Engineer: The target is DNA phosphorothioation-associated protein 4 from Cyanobacteriota: MAFKNFRMRRDAENWFSHIQDQKPIRTKFDLYYFCLMVGLATGRKSEPAKRCPEFTDFTDNFVSEYRPYQRLIIGLLIRAELSRLGVSVMEKDEVRKIFVDLVNPQNPTNLTDMGMDRLNEYSSGGYDYLAEKLDSKPYHVEEFLRTYAKLLRGAIEQNSDW

The starting binder is a nanobody, numbered sequentially: QVQLQESGGGLVQAGGSLRLSCTTSGFNVNNYAISWFRQAPGEEREFVGRIKPSSGSTRYADSVKGRFTISRDNAKNTFYLQMNSLKTEDTAVYYCAAIDRESLKYYWGQGTQVTVSS

Here is the predicted structure of the unmutated complex.
Amino acid sequence: MAFKNFRMRRDAENWFSHIQDQKPIRTKFDLYYFCLMVGLATGRKSEPAKRCPEFTDFTDNFVSEYRPYQRLIIGLLIRAELSRLGVSVMEKDEVRKIFVDLVNPQNPTNLTDMGMDRLNEYSSGGYDYLAEKLDSKPYHVEEFLRTYAKLLRGAIEQNSDW
Amino acid sequence: QVQLQESGGGLVQAGGSLRLSCTTSGFNVNNYAISWFRQAPGEEREFVGRIKPSSGSTRYADSVKGRFTISRDNAKNTFYLQMNSLKTEDTAVYYCAAIDRESLKYYWGQGTQVTVSS
């Protein structure tokens, strides 16, 4: 019954405070998602509670806007973990072990407790990456999105296996 | 035939330094990414760092960033992992690995033990 929540650090929430109410940003999940995608792309992972003792457990399931992308997000998590562990997609038994560790169809998110912890760790690491790359917190959403797109594209290119 | 062999492991005191080598043969390194992984007893294998030989770009796990550096020799067939400011949690078997661009298969060396004493 008590499922692990999506967790966002208070310092990350404050970092987004000037743009969080600017369209197209609508919910805290949007901010979490920006951090998550960069974390998964860079492989940056950190324990949220160790980085910031104040945090919000803000939902126990993917919000409606993100439910169509649930499988994609889980797939990206698995890929990030395969890269972290040095497991090829062709090693089917090893991939299955990782899948069982992270995925549980019985849970609303389809993630195990470990899977949820990893997702939150990648989102936390993604925030760390954003805070390192930008000199100051964002002020205008359009400028942030342009910079973010460049950062994410660069992270994907630099962290490809080629 | 793709072959990798690690060397340079040993016992070192905390705060010390050690350099590992990975000698490669049987493949064109520019078609592969060269990575270092480590595994302590009872723990999952953990990514340490990667170099793309074609561009020279590197990436490191947060746990070693700023302390570990990957480099390549002038002959382009040996890669180094320079480990500085070593901590007891760095104790592990260190593996050199190449991932094949086309098959996405990892090729592994045998590993070299690094032990960091307090």

Analyst: All structures and outcomes here come from computed predictions, not measurements.

Engineer: In the first round, are the binder edits R59→T, L104→N and Y106→S likely to make it stickier?

Analyst: No, likely less sticky. In CDR2, R59 hydrogen-bonds to target T42 and N159. In CDR3, L104 rests against target V89 and W162, and Y106 against G86, V87 and S88. The polar replacements may give up that packing, but the variant has no reliable pose and no single edit can be blamed.

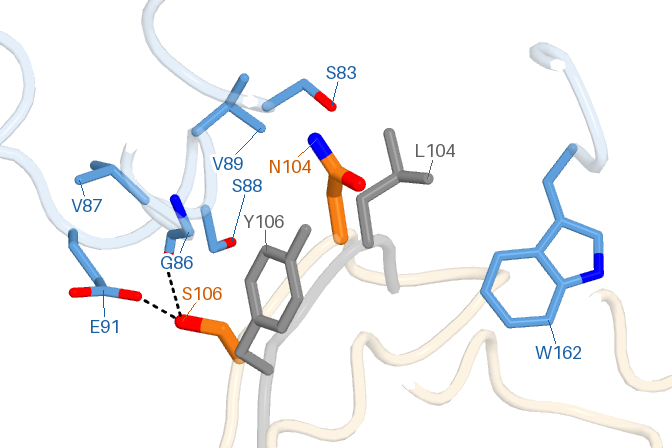
Y106→S and L104→N near target G86, S88 and W162, with old side chains gray, new ones orange and target residues blue. Throughout, dashed lines are the polar contacts of just the one model drawn; a bond that most other predictions lack is treated as absent in the text.

Engineer: Are R101→K, S103→N and Y106→F likely to harm binding?

Analyst: Yes, likely harmful. In the starting CDR3, R101 lies against target W162 and S103 grazes target S88 and M90. These edits look conservative, yet together they leave the binder's placement uncertain.

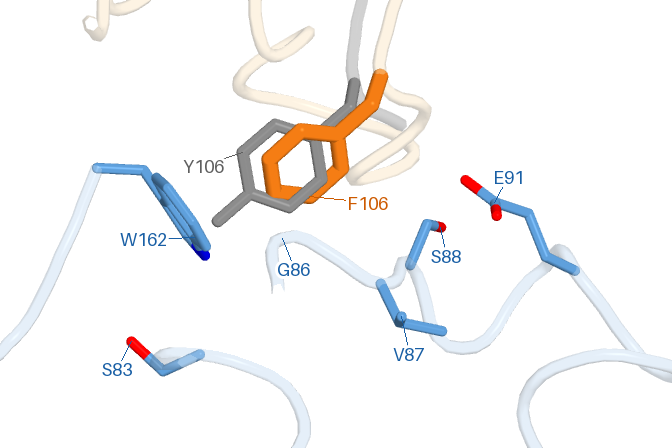
Y106→F beside target G86, V87 and S88.

Engineer: Does Y106→I alone reduce binding?

Analyst: Yes, it is predicted to. The new contacts are uncertain, but branched isoleucine may cover the target's G86 to S88 loop less well than a flat ring.

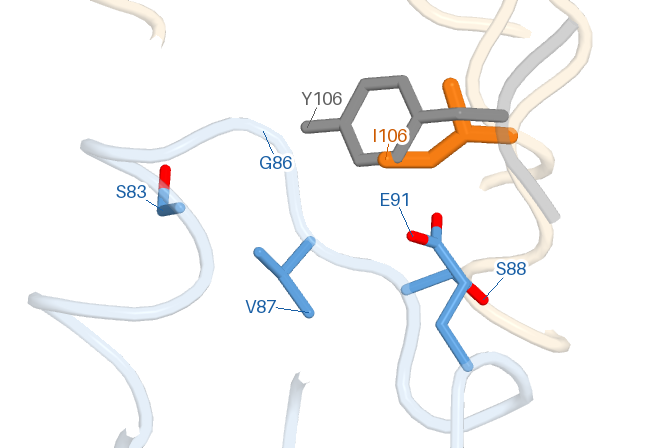
Y106→I beside target G86, V87 and S88.

Engineer: Suppose Y106→T is introduced. What happens to binding?

Analyst: It probably weakens, and no dependable pose emerges. Threonine keeps a hydroxyl but lacks tyrosine's reach and surface, which that target loop may need.

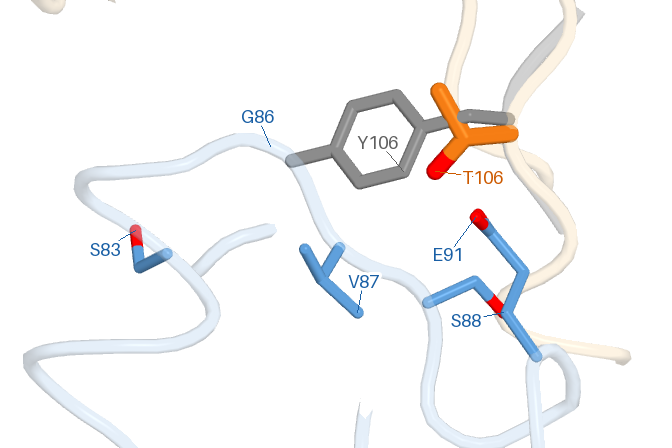
Y106→T near target G86 to S88.

Engineer: Is Y106→L likely to make the binder stickier?

Analyst: No, likely less sticky, again without a trustworthy pose. Hydrophobicity alone seems insufficient to replace the ring's packing on the target loop.

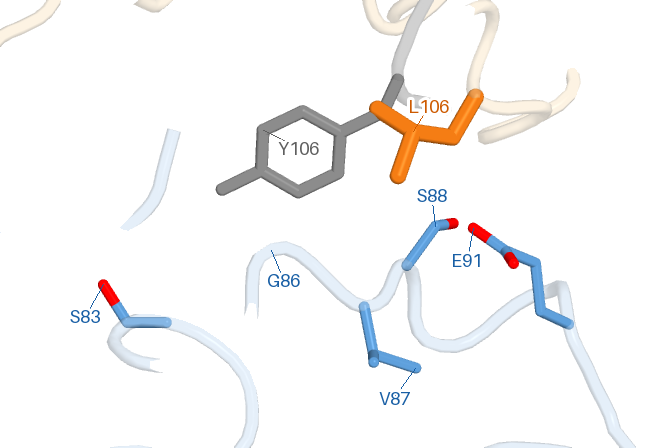
Y106→L near target G86 to S88.

Engineer: Are R50→Y, I99→T and Y106→P likely to be harmful?

Analyst: Yes, likely harmful. They remove the CDR2 arginine that forms a salt bridge with target D161, the CDR3 isoleucine lying against target D161 and W162, and the ring at 106. Proline may also bend CDR3, though the unsettled pose leaves the cause open.

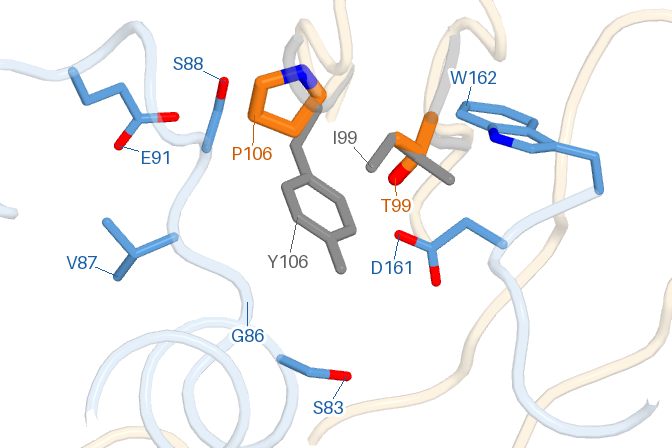
Y106→P and I99→T laid onto the earlier design's pose, near target G86, D161 and W162.

Engineer: Do R50→M, R59→N and D100→Y reduce binding?

Analyst: Yes, predicted binding drops, and the variant cannot be placed reliably. Binder D100 only brushes target W162, whereas the arginines bond to target D161, T42 and N159. Losing those bonds is a plausible cause, but it is not isolated.

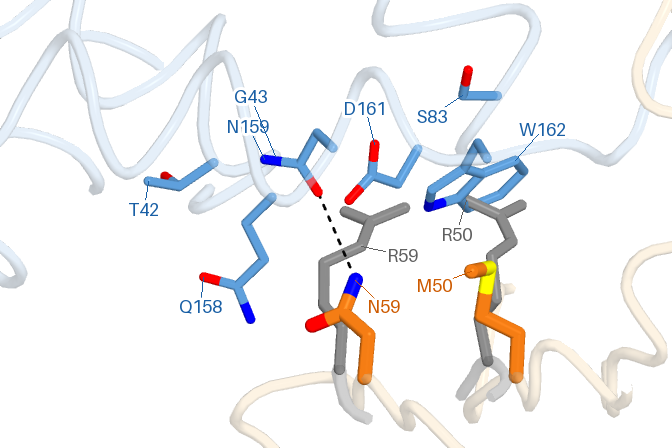
R59→N and R50→M near target T42, N159 and D161.

Engineer: Suppose R101→G is introduced. What happens?

Analyst: Binding probably weakens. The new pose is unclear, but glycine has no side chain to lay against target W162 and may loosen CDR3.

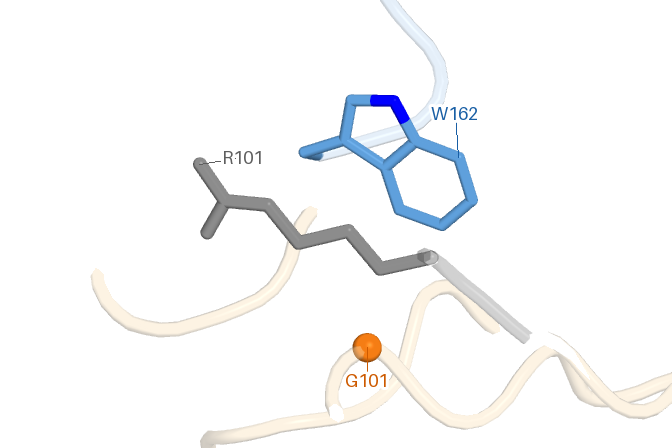
R101→G laid onto the earlier design's pose, beside target W162.

Engineer: Is K105→M, still on the starting design, likely to make it stickier?

Analyst: Yes, likely stickier. This CDR3 lysine merely skims target S88, while methionine settles against target M90. A flexible nonpolar chain presumably suits that nonpolar neighbour better. This becomes the best design so far.

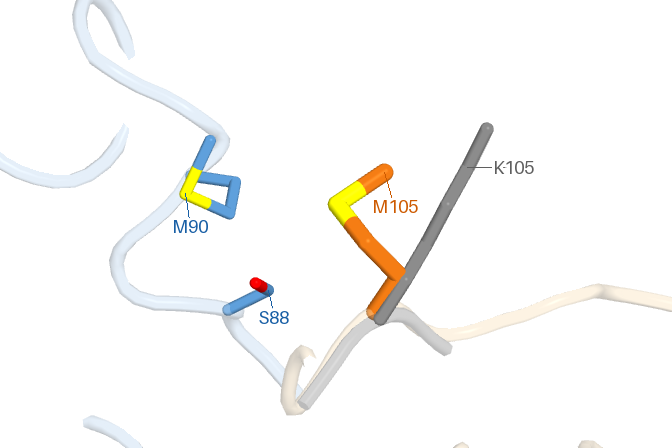
K105→M beside target S88 and M90.

Engineer: On top of that, are S55→D, I99→K and L104→S likely to be harmful?

Analyst: No, likely beneficial, and all are carried forward. Position 99 trades packing against target W162 for a salt bridge with D161. S104 keeps the backbone hydrogen bond to target S88 but loses W162, and position 55 in CDR2 has no lasting contact either way.

Elsewhere, binder R50 gains hydrogen bonds to the target backbone at Q158 and S160, M105 reaches target E91, and Y106 slips off target S88. The new charge pair may help, but the credit belongs to the set.

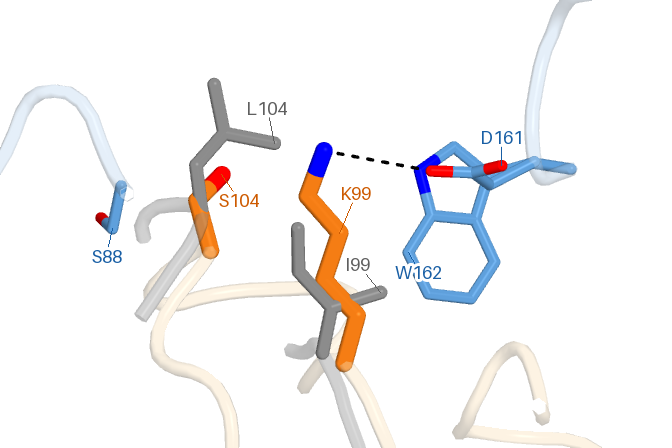
L104→S and I99→K near target S88, D161 and W162.

Engineer: Does R59→E reduce binding?

Analyst: Yes, predicted binding falls sharply. Arginine hydrogen-bonds and packs with target N159, which glutamate hardly reaches. Binder R50 loses its new backbone bonds, although K52 gains one to target Q158. A negative charge probably suits these backbone oxygens poorly.

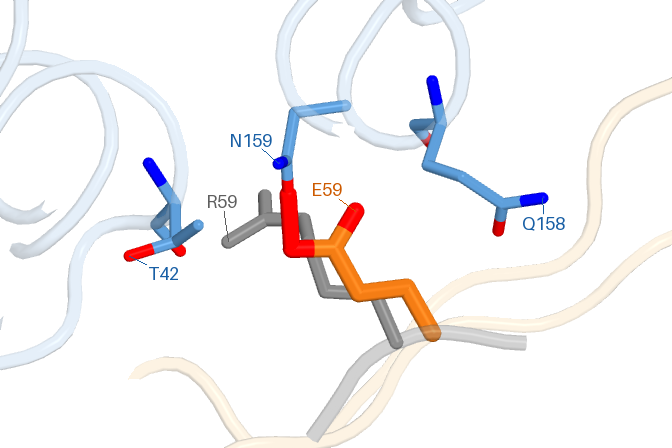
R59→E near target T42, Q158 and N159.

Engineer: Suppose S54→N is introduced in CDR2. What happens?

Analyst: Binding probably weakens a great deal. Serine only grazes target W162, while asparagine hydrogen-bonds to its backbone, so the contacts do not explain the result.

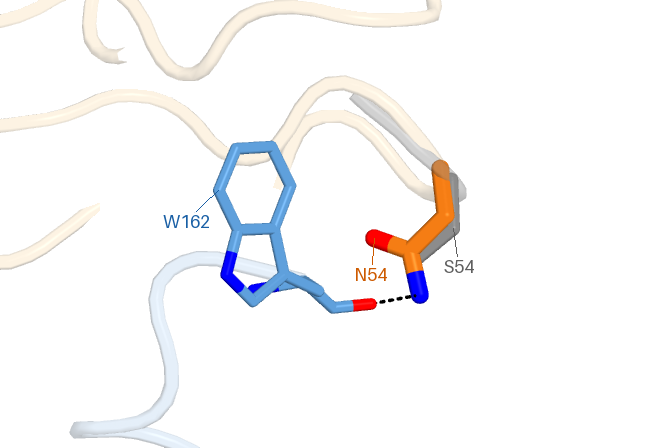
S54→N beside target W162.

Engineer: Are K52→R, P53→G and Y106→Q likely to make the binder stickier?

Analyst: No, likely less sticky. In CDR2, R52 keeps lysine's contacts with target E157, D161 and W162 and adds a hydrogen bond to the S160 backbone. Q106 swaps packing against target G86 for a hydrogen bond, and binder M105 loses target E91. Position 53 has no stable contact, but glycine may loosen its loop. Flexibility or lost packing could outweigh the added bonds.

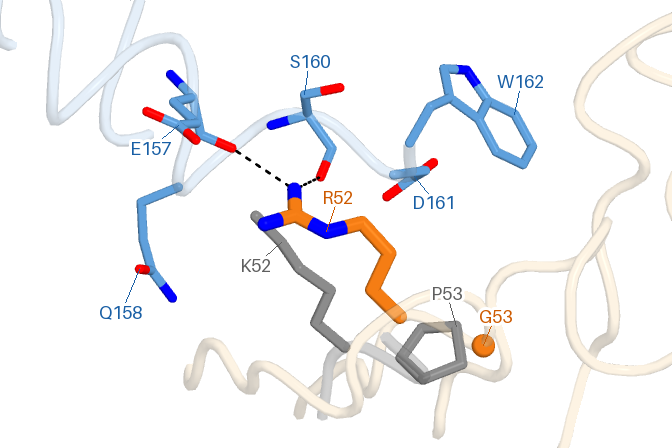
K52→R and P53→G near target E157, S160, D161 and W162.

Engineer: Is S104→L likely to be harmful?

Analyst: No, likely beneficial, making this the best design so far. The restored leucine keeps the backbone bond to target S88 and regains packing against W162, whose ring plausibly favors a nonpolar partner. Binder S54 and T58 gain hydrogen bonds to target W162 and Q158 respectively, and Y106 returns to target S88. The earlier combined gain therefore seems to have come despite L104→S.

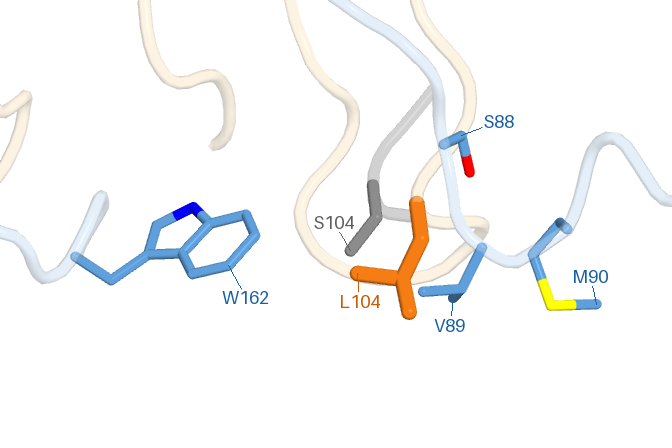
S104→L near target S88, V89, M90 and W162.

Engineer: Do K99→L, R101→K and L104→G reduce binding?

Analyst: Yes, they are predicted to. L99 still touches target D161 but cannot form the salt bridge, and G104 loses target W162, which K101 still contacts. Binder R50 also loses its backbone bonds, and M105 its contact with target E91. Lost charge pairing and lost packing may both contribute.

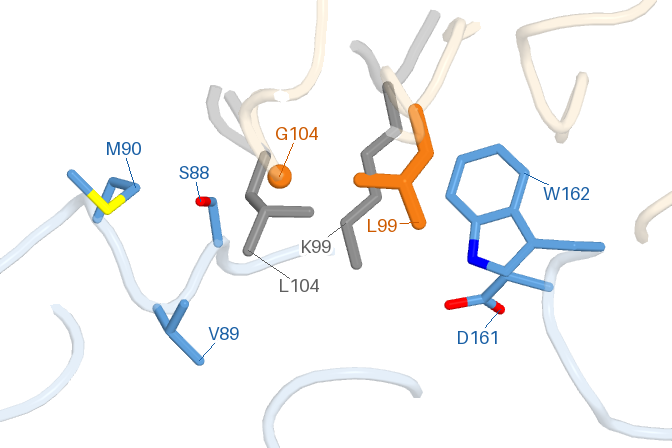
K99→L and L104→G near target S88, D161 and W162.

Engineer: Suppose S103→E is introduced. What happens?

Analyst: Binding probably becomes much weaker. Serine lightly touches target M90, and glutamate finds no consistent partner. So small a contact change does not account for the drop.

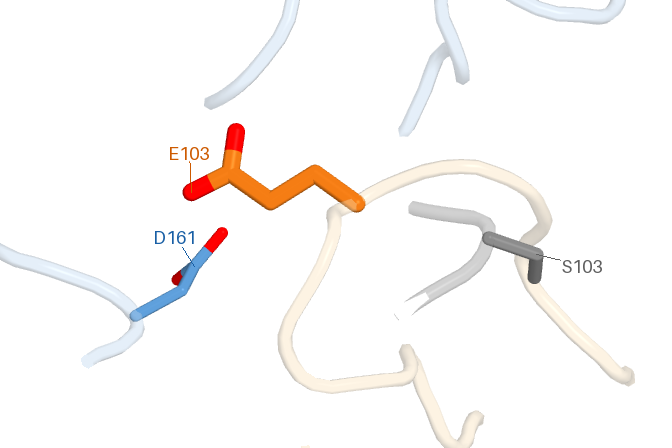
S103→E with target D161, the old binder laid onto the new pose.

Engineer: Is R101→F likely to make the binder stickier?

Analyst: No, likely far less sticky. Arginine lies against target W162, but phenylalanine sits against D161. Binder R50 loses its salt bridge to D161 and its bond to target S160, and S54 its bond to W162, though R59 gains one to target T42. The ring may disrupt the polar network around the aspartate.

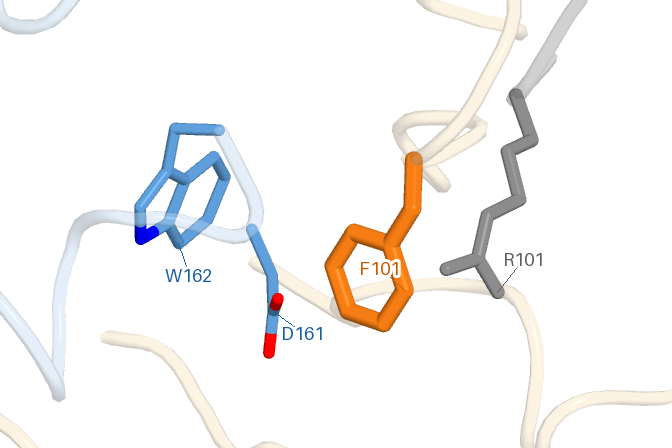
R101→F beside target D161 and W162.

Engineer: Which design is best overall?

Analyst: The one carrying S55→D, I99→K and K105→M, with L104 restored: QVQLQESGGGLVQAGGSLRLSCTTSGFNVNNYAISWFRQAPGEEREFVGRIKPSDGSTRYADSVKGRFTISRDNAKNTFYLQMNSLKTEDTAVYYCAAKDRESLMYYWGQGTQVTVSS

Its predicted binding is far better than the start's, with moderate confidence in the modelled interface.

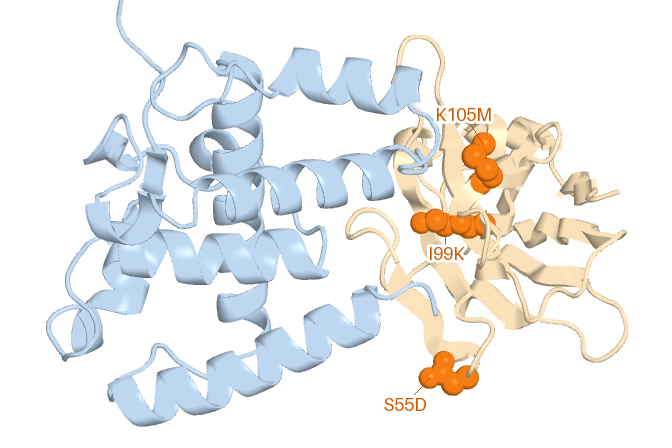
The whole final complex, target pale blue and binder pale orange, with side chains that differ from the start as orange spheres.

Engineer: What does this target want from a binder?

Analyst: At the target's tail, E157 to W162, the predictions favor long, positive side chains: binder R50 and K99 pair with D161, K52 and R59 supply hydrogen bonds, and R101 lies against W162. Along the target's G86 to E91 loop, they favor binder tyrosine at 106, methionine at 105 and leucine at 104, which also reaches W162. The unedited framework contributes too, with F37, E44, R45, F47 and W108 meeting target R84 to G86, and D62 pairing with target R44.

The predictions disfavor replacing binder Y106 or R101, putting glutamate at 59 or 103, and putting asparagine at 54. They favor preserving packing and charge pairs, since an added hydrogen bond does not by itself ensure better predicted binding.